Designing a minibinder against a Vibrio cholerae ATP-binding protein

The binder covers two strands, the loop after the first of them and the neighboring helices of an antibiotic transport system ATP-binding protein from Vibrio cholerae. All structures and effects on binding here are computed, and none has been tested experimentally.

Target: MFDLSAQGTTILVTTHYMDEAERCHRLAIMEAGEIRADDEPEKLMQQMGVNVVEIKAPALRSLKEQLLNFSQVRSAAQLGIRLRVLVHRDVIDPILWLRHTFPQLAAAELTLARPSLEDVFVTVTGKGRQ

Starting binder: QERLEDLLLDDDPKAVAFALGEFSSEPPLYTRAELEELAREHARFARAIVRRFRERGYRASWSIEYGEAPRRSDGKLAVYPRAIIVIR

The predicted pose of the binder on its target:
Amino acid sequence: MFDLSAQGTTILVTTHYMDEAERCHRLAIMEAGEIRADDEPEKLMQQMGVNVVEIKAPALRSLKEQLLNFSQVRSAAQLGIRLRVLVHRDVIDPILWLRHTFPQLAAAELTLARPSLEDVFVTVTGKGRQ
Amino acid sequence: QERLEDLLLDDDPKAVAFALGEFSSEPPLYTRAELEELAREHARFARAIVRRFRERGYRASWSIEYGEAPRRSDGKLAVYPRAIIVIR
Repeated sequence: MFDLSAQGTTILVTTHYMDEAERCHRLAIMEAGEIRADDEPEKLMQQMGVNVVEIKAPALRSLKEQLLNFSQVRSAAQLGIRLRVLVHRDVIDPILWLRHTFPQLAAAELTLARPSLEDVFVTVTGKGRQ
Repeated sequence: QERLEDLLLDDDPKAVAFALGEFSSEPPLYTRAELEELAREHARFARAIVRRFRERGYRASWSIEYGEAPRRSDGKLAVYPRAIIVIR
């Protein structure tokens, strides 16, 4: 077993995979030849300044397009059968705001979720507004 | 990349991840040909990083590893490459 306490040793790992990235002490997100974010994974997630709401409802693509018209929404991205919506933290009750603003969500399953590294990625690359 | 040396500001051994290309919560099921192509992409990036650090006087090396994990979506075993870059 190599002694990893040697001074000045740094290990860089390349990945497309979030679970590997979360195990590292530091994550640099590179896109289009630029570093878009570079910090501890937990800090990247905490510092987005949003609440995440997962939405399970029909017609998620149309809902995403409507959501992105609102300045309260930083990002919306479909992840599997759910839409993850990043709502600016200025909105005190994001679930209530969503149900009031979108009548089609009155009966939908809306759940607060913890920010993830995928949320960070879509935010810093702009993909959450596409 | 002028900011590469910022990654060495901490003298403790640490792992720093680079997200290459599209970054996802789980890898797709690659064919062998796709795995080989992706591994070459990781190697090309790693080689460029090692060159940049060697030009700056660091001792640097790289290697390719393959990870395996069952996918959460369907339980099938995904295999994916990663480059390990060591800088001293």

The binder's first strand pairs with target stretches around Val13 and Ala28, its third runs along target Thr10 to Thr14, and a loop wraps target His16 and Tyr17. Each step changes the template, meaning the best design so far. Changed residues always belong to the binder.

Binding under serine in place of Asp11 and alanine in place of Glu26 is predicted to be impaired. The variant has no reliable pose. Neither original loop residue does more than graze the target, so the contacts offer no explanation.

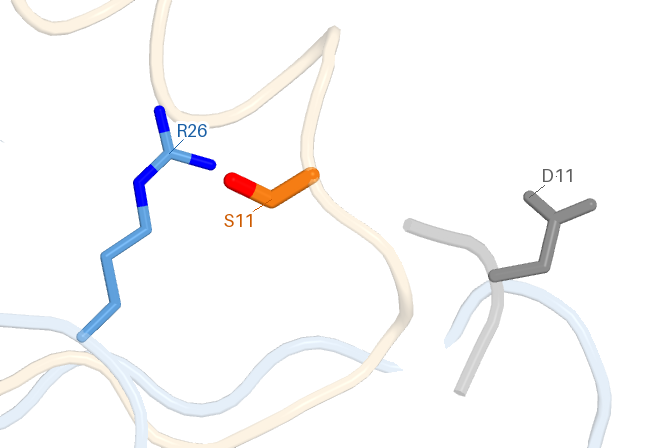
Serine in place of Asp11, overlaid on the earlier pose near target Arg26, with the old side chain gray, the new one orange and target residues blue. Here and below, any dashes link polar atoms that lie close in one sampled model; the description keeps to bonds found in a majority of the models.

Consider histidine in place of Gln1, threonine in place of Glu2 and valine in place of Ile87. Predicted affinity is raised. The new N-terminal residues brush target Ile35, while Val87 keeps its backbone bond to target Thr10 but stops touching Leu12. Binder Asp10 also gains a salt bridge to target Arg26. No single change can take the credit, and all three enter the template.

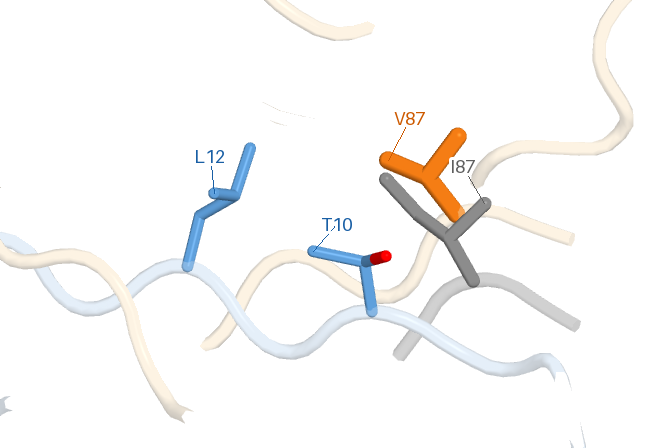
Valine in place of Ile87, with target Thr10 and Leu12.

Proline in place of Ala17 with arginine in place of Ser24 gives a large predicted affinity loss. Ala17 pairs through its backbone with target Arg26 and Ala28. Proline has no amide hydrogen to donate, and that pairing disappears, which is the likely cause. Arg24 keeps serine's backbone bonds and adds contact with target Tyr17.

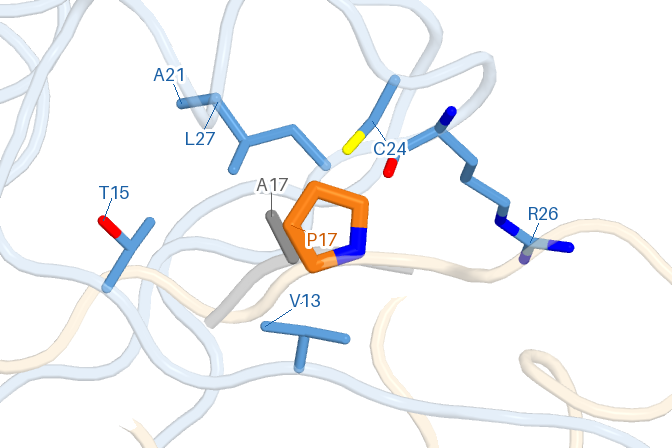
Proline in place of Ala17, with target Ala21, Cys24, Arg26 and Leu27.

Binding under asparagine in place of Phe18 and tyrosine in place of Glu65 is predicted to be impaired. Position 65 stays off the interface. Phe18, in the first strand, lies against target Leu12, Thr14 and Ala28, whereas asparagine loses both this packing and the strand's backbone bonds there. A polar amide probably suits this hydrophobic patch poorly.

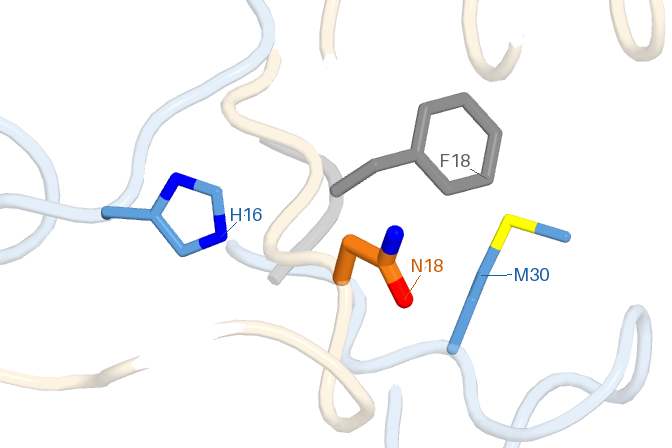
Asparagine in place of Phe18, with the old binder overlaid on the new pose, near target His16 and Met30.

Take alanine in place of Phe53, tryptophan in place of Tyr80 and alanine in place of Val87. Predicted affinity is lowered. Trp80 adds a hydrogen bond to target Glu20 and Ala87 keeps its backbone bond, but Ala53 cannot reach target Leu12 from the second helix. Losing that hydrophobic cover may outweigh the new bond.

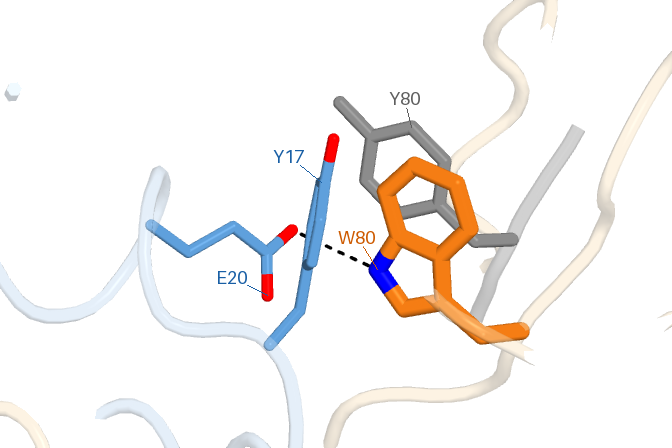
Tryptophan in place of Tyr80, with target Tyr17 and Glu20.

Glutamate in place of Pro27 with valine in place of Ala83 brings a large predicted loss. No dependable pose emerges. In the template, Pro27 rests on target Tyr17 and Ala83 bonds closely to target Thr14, so a loosened loop or a crowded strand could be responsible.

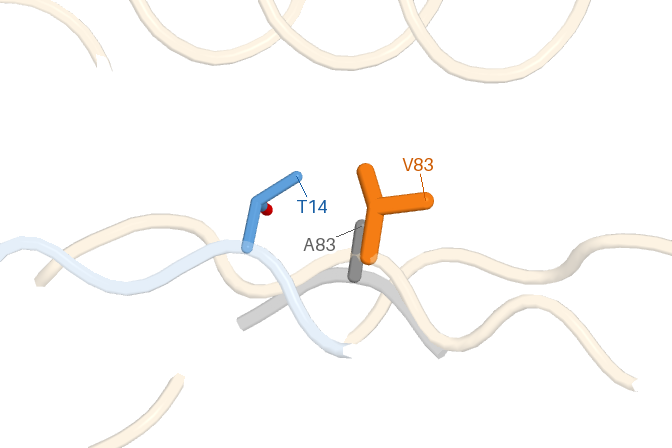
Valine in place of Ala83, with target Thr14.

Binding under phenylalanine in place of Leu20 and arginine in place of Ser24 is predicted to improve. Phe20 still lies against target Thr14 and His16, though without leucine's backbone bonds. Arg24 keeps the bonds to target His16 and Met18 and adds packing on Tyr17, and the binder's first helix gains hydrogen bonds to target Arg26. Both changes are kept. Arginine's presence here points further to proline as the earlier problem.

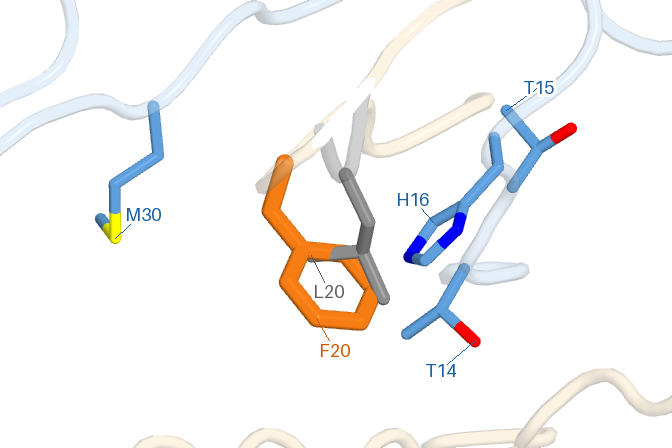
Phenylalanine in place of Leu20, with target Thr14, Thr15, His16 and Met30.

Consider histidine in place of Arg3 and lysine in place of Arg52. Relative to the template, predicted affinity is lowered. Position 3 only grazes target Ile35 either way. Arg52 hydrogen-bonds to the backbone of target Gly33 and lysine does not, suggesting that a positive charge cannot substitute for arginine's reach and geometry.

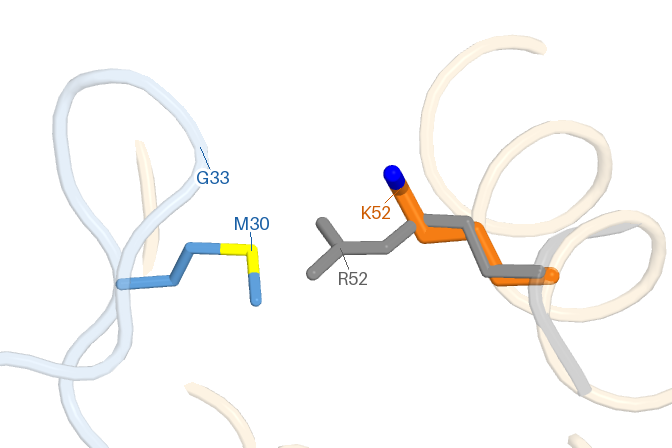
Lysine in place of Arg52, with target Met30 and Gly33.

Serine in place of Ala19 with alanine in place of Glu22 gives predicted parity. Serine is small enough to keep the pairing with target Ala28 and Met30 and the contact with Ile29. Ala22 trades a light touch on target His16 for packing on Phe121. The template stays as it is.

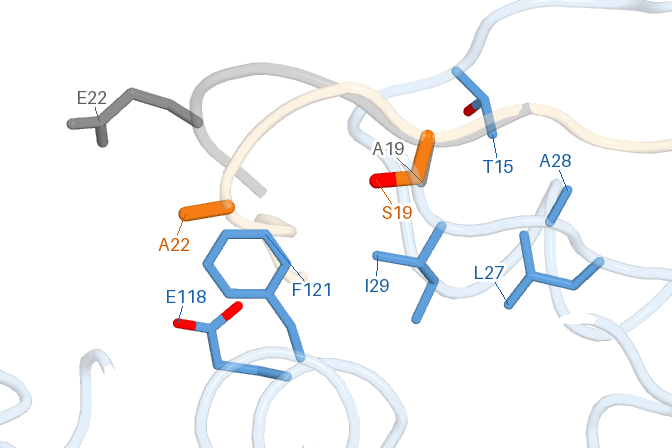
Serine in place of Ala19 and alanine in place of Glu22, with target Ala28, Ile29 and Phe121.

Binding under asparagine in place of both Phe45 and Arg82 is predicted to be greatly impaired. The second helix loses its packing at position 45 on target Thr14 and Met30. Asn82 hydrogen-bonds to target Thr14 and Glu20, but being neutral it cannot keep the salt bridge to Glu20. Either loss could contribute.

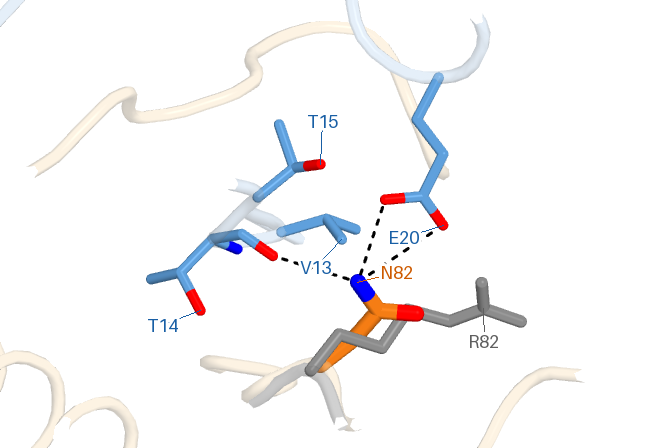
Asparagine in place of Arg82, with target Val13, Thr14, Thr15 and Glu20.

Take glutamate in place of Thr2, valine in place of Arg3 and phenylalanine in place of Ala19. Predicted affinity is sharply lowered. Val3 packs against target Ile35, but position 2 lets go of Ile35 and Asp38, an acid that may repel glutamate. Phe19 reaches target Phe121 while losing the Ala28 backbone bond and Ile29 contact, as though too bulky for the strand's position.

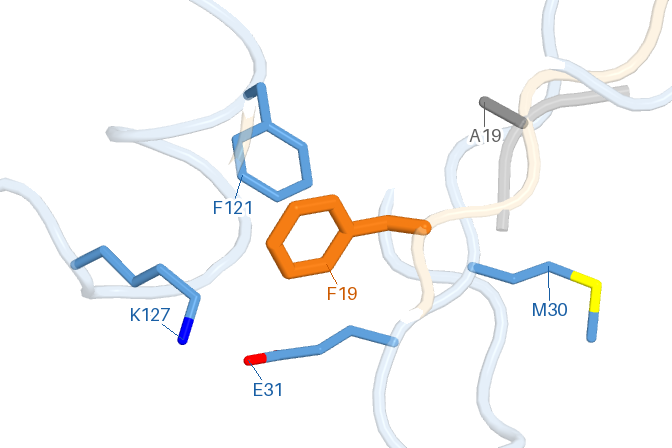
Phenylalanine in place of Ala19, with the old binder overlaid on the new pose, near target Met30 and Phe121.

Lysine in place of Leu8 with glycine in place of Ala19 gives a predicted loss. In the first helix, leucine's packing on target Thr10 gives way to a positive charge near target Arg26. Gly19 also loses hold of target Ala28 and Ile29, so position 19 seems to want a small side chain rather than none.

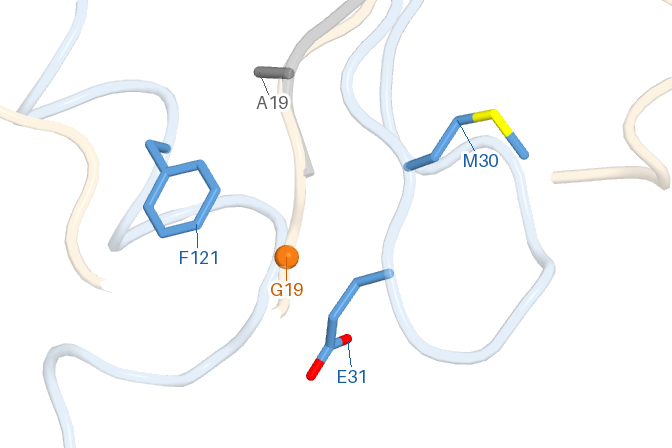
Glycine in place of Ala19, with the old binder overlaid on the new pose, near target Met30 and Phe121.

Binding under isoleucine in place of Phe18 and leucine in place of Phe45 is predicted to improve. Ile18 keeps the strand pairing and the contacts with target Leu12 and Met30, exchanging Ala28 for Thr14. Leu45 only skims target Thr14, while binder Phe20 gains a backbone bond to target Thr15. The smaller hydrophobic pair may let this region settle more closely, and both join the template.

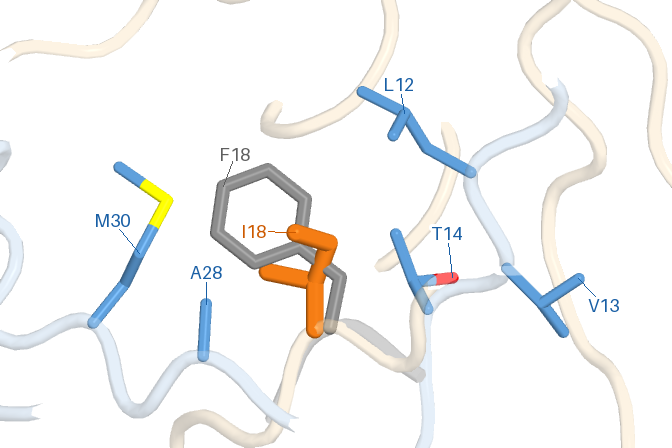
Isoleucine in place of Phe18, with target Leu12, Thr14, Ala28 and Met30.

Consider asparagine in place of Glu22, isoleucine in place of Glu26 and histidine in place of Tyr80. Predicted affinity is neither raised nor lowered. The two loop positions have little contact before or after. His80 still lies against target Tyr17 and adds a hydrogen bond to Glu20, without evident net benefit, so the template is unchanged.

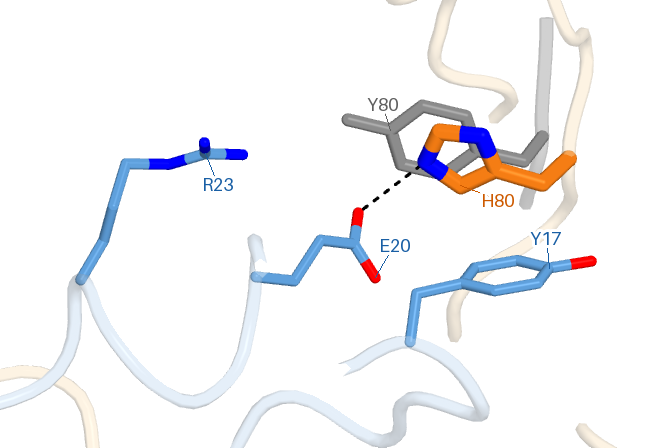
Histidine in place of Tyr80, with target Tyr17, Glu20 and Arg23.

Proline in place of Thr2, asparagine in place of Phe20 and arginine in place of Glu55 give a large predicted loss. Position 55 remains out of contact, and Pro2 leaves target Ile35 and Asp38. Asn20 touches target Met30 but gives up the ring's packing on Thr14, Thr15 and His16, probably a costly exchange.

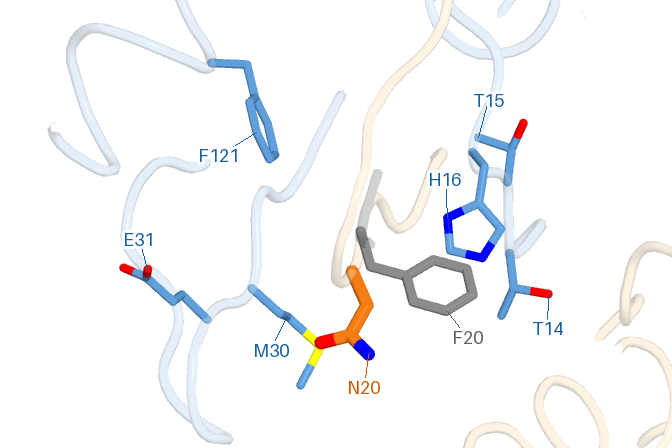
Asparagine in place of Phe20, with target Thr14, Thr15, His16 and Met30.

Binding under alanine in place of Ser25 and serine in place of Arg88 is predicted to be preserved. These peripheral positions only brush the target before and after, near Met18 and Gly8 respectively. Neither change is carried forward.

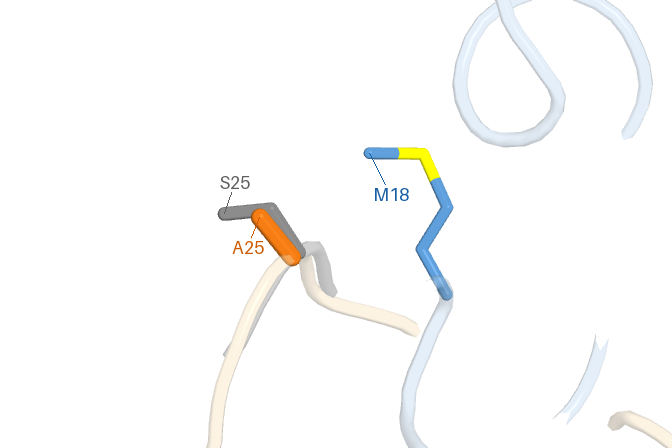
Alanine in place of Ser25, with target Met18.

Take glutamine in place of Phe20 and phenylalanine in place of Ile84. Predicted affinity is greatly lowered. Phe84 keeps the third strand's contact with target Val13 and adds target Phe2. Gln20 loses the same packing as asparagine did, strengthening the inference that this position needs a hydrophobic side chain.

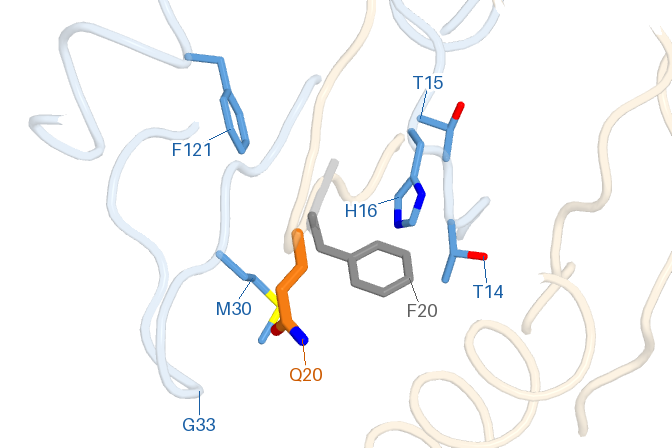
Glutamine in place of Phe20, with target Thr14, Thr15, His16 and Met30.

Lysine in place of Glu26 with leucine in place of Ala83 gives a large predicted loss. Both keep their local contacts, so the cause is unclear. However, binder Leu7 leaves target Leu12 and binder Phe20 loses its backbone bond to target Thr15. Together with the valine result, this hints that extra bulk at 83 displaces the binder.

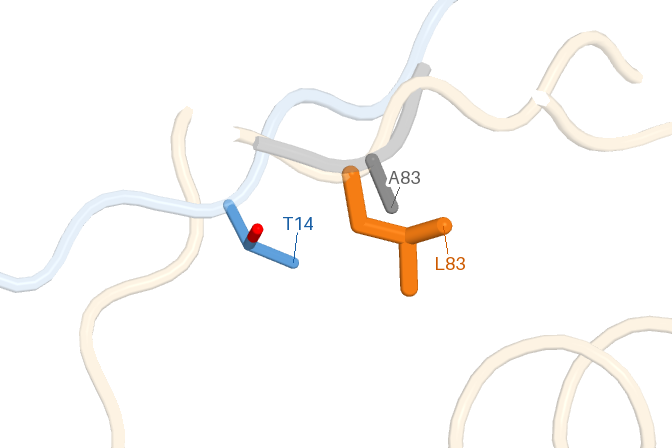
Leucine in place of Ala83, with target Thr14.

Binding under tyrosine in place of Phe20 and proline in place of Arg24 is predicted to be impaired. Tyr20 still packs against target Thr14 and His16 but lacks the backbone bonds. Pro24 loses the bonds to target His16 and Met18 and the contact with Tyr17. Proline is a plausible cause, though the tyrosine is not tested separately.

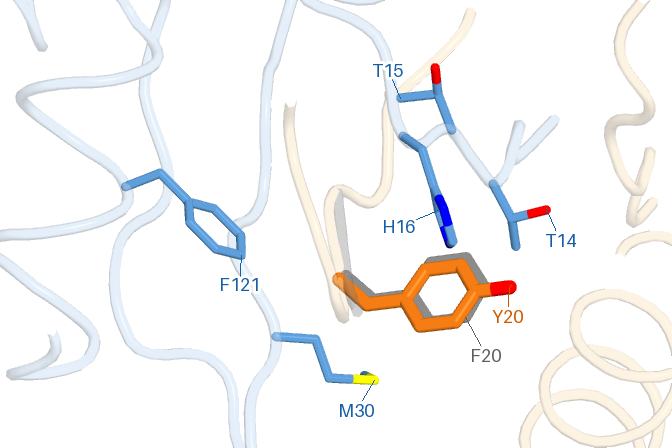
Tyrosine in place of Phe20, with target Thr14, Thr15, His16 and Met30.

The best design overall carries His1, Thr2, Ile18, Phe20, Arg24, Leu45 and Val87. It has a confidently modeled interface and is predicted to bind far better than the starting binder.

Final binder: HTRLEDLLLDDDPKAVAIAFGEFRSEPPLYTRAELEELAREHARLARAIVRRFRERGYRASWSIEYGEAPRRSDGKLAVYPRAIIVVR

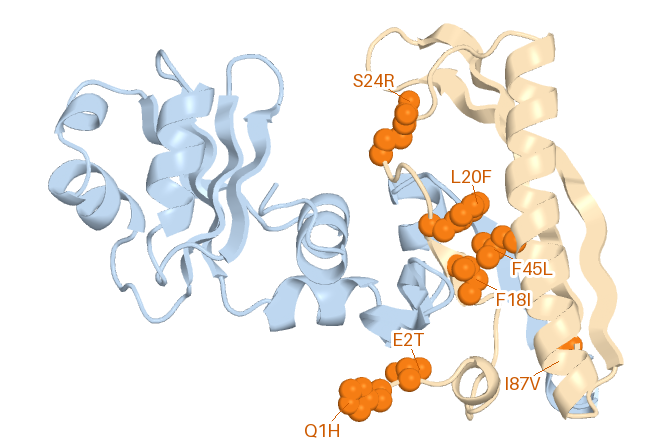
The final complex, with the target pale blue, the binder pale orange and side chains that differ from the start as orange spheres.

For this target, the predictions favor intact backbone pairing along binder positions 16 to 19 and 83 to 87, with alanine at 17 and 83 and alanine or serine at 19. They favor hydrophobic cover over target Leu12, Thr14, His16 and Met30, supplied by binder Ile18, Phe20 and Phe53, with leucine nearby at 45. Around that core, they favor binder Thr2 against target Ile35, and arginines at 24 against target Tyr17, at 52 for the target Gly33 backbone and at 82 for target Glu20. Binder positions 22, 25 and 88 look tolerant.

The predictions disfavor proline at 17 or 24, polar amides at 18, 20 or 45, bulk at 19 or 83, glycine at 19, and a positive charge at 8 beside target Arg26. Since every step combines changes, these preferences remain inferences, firmest where several variants agree.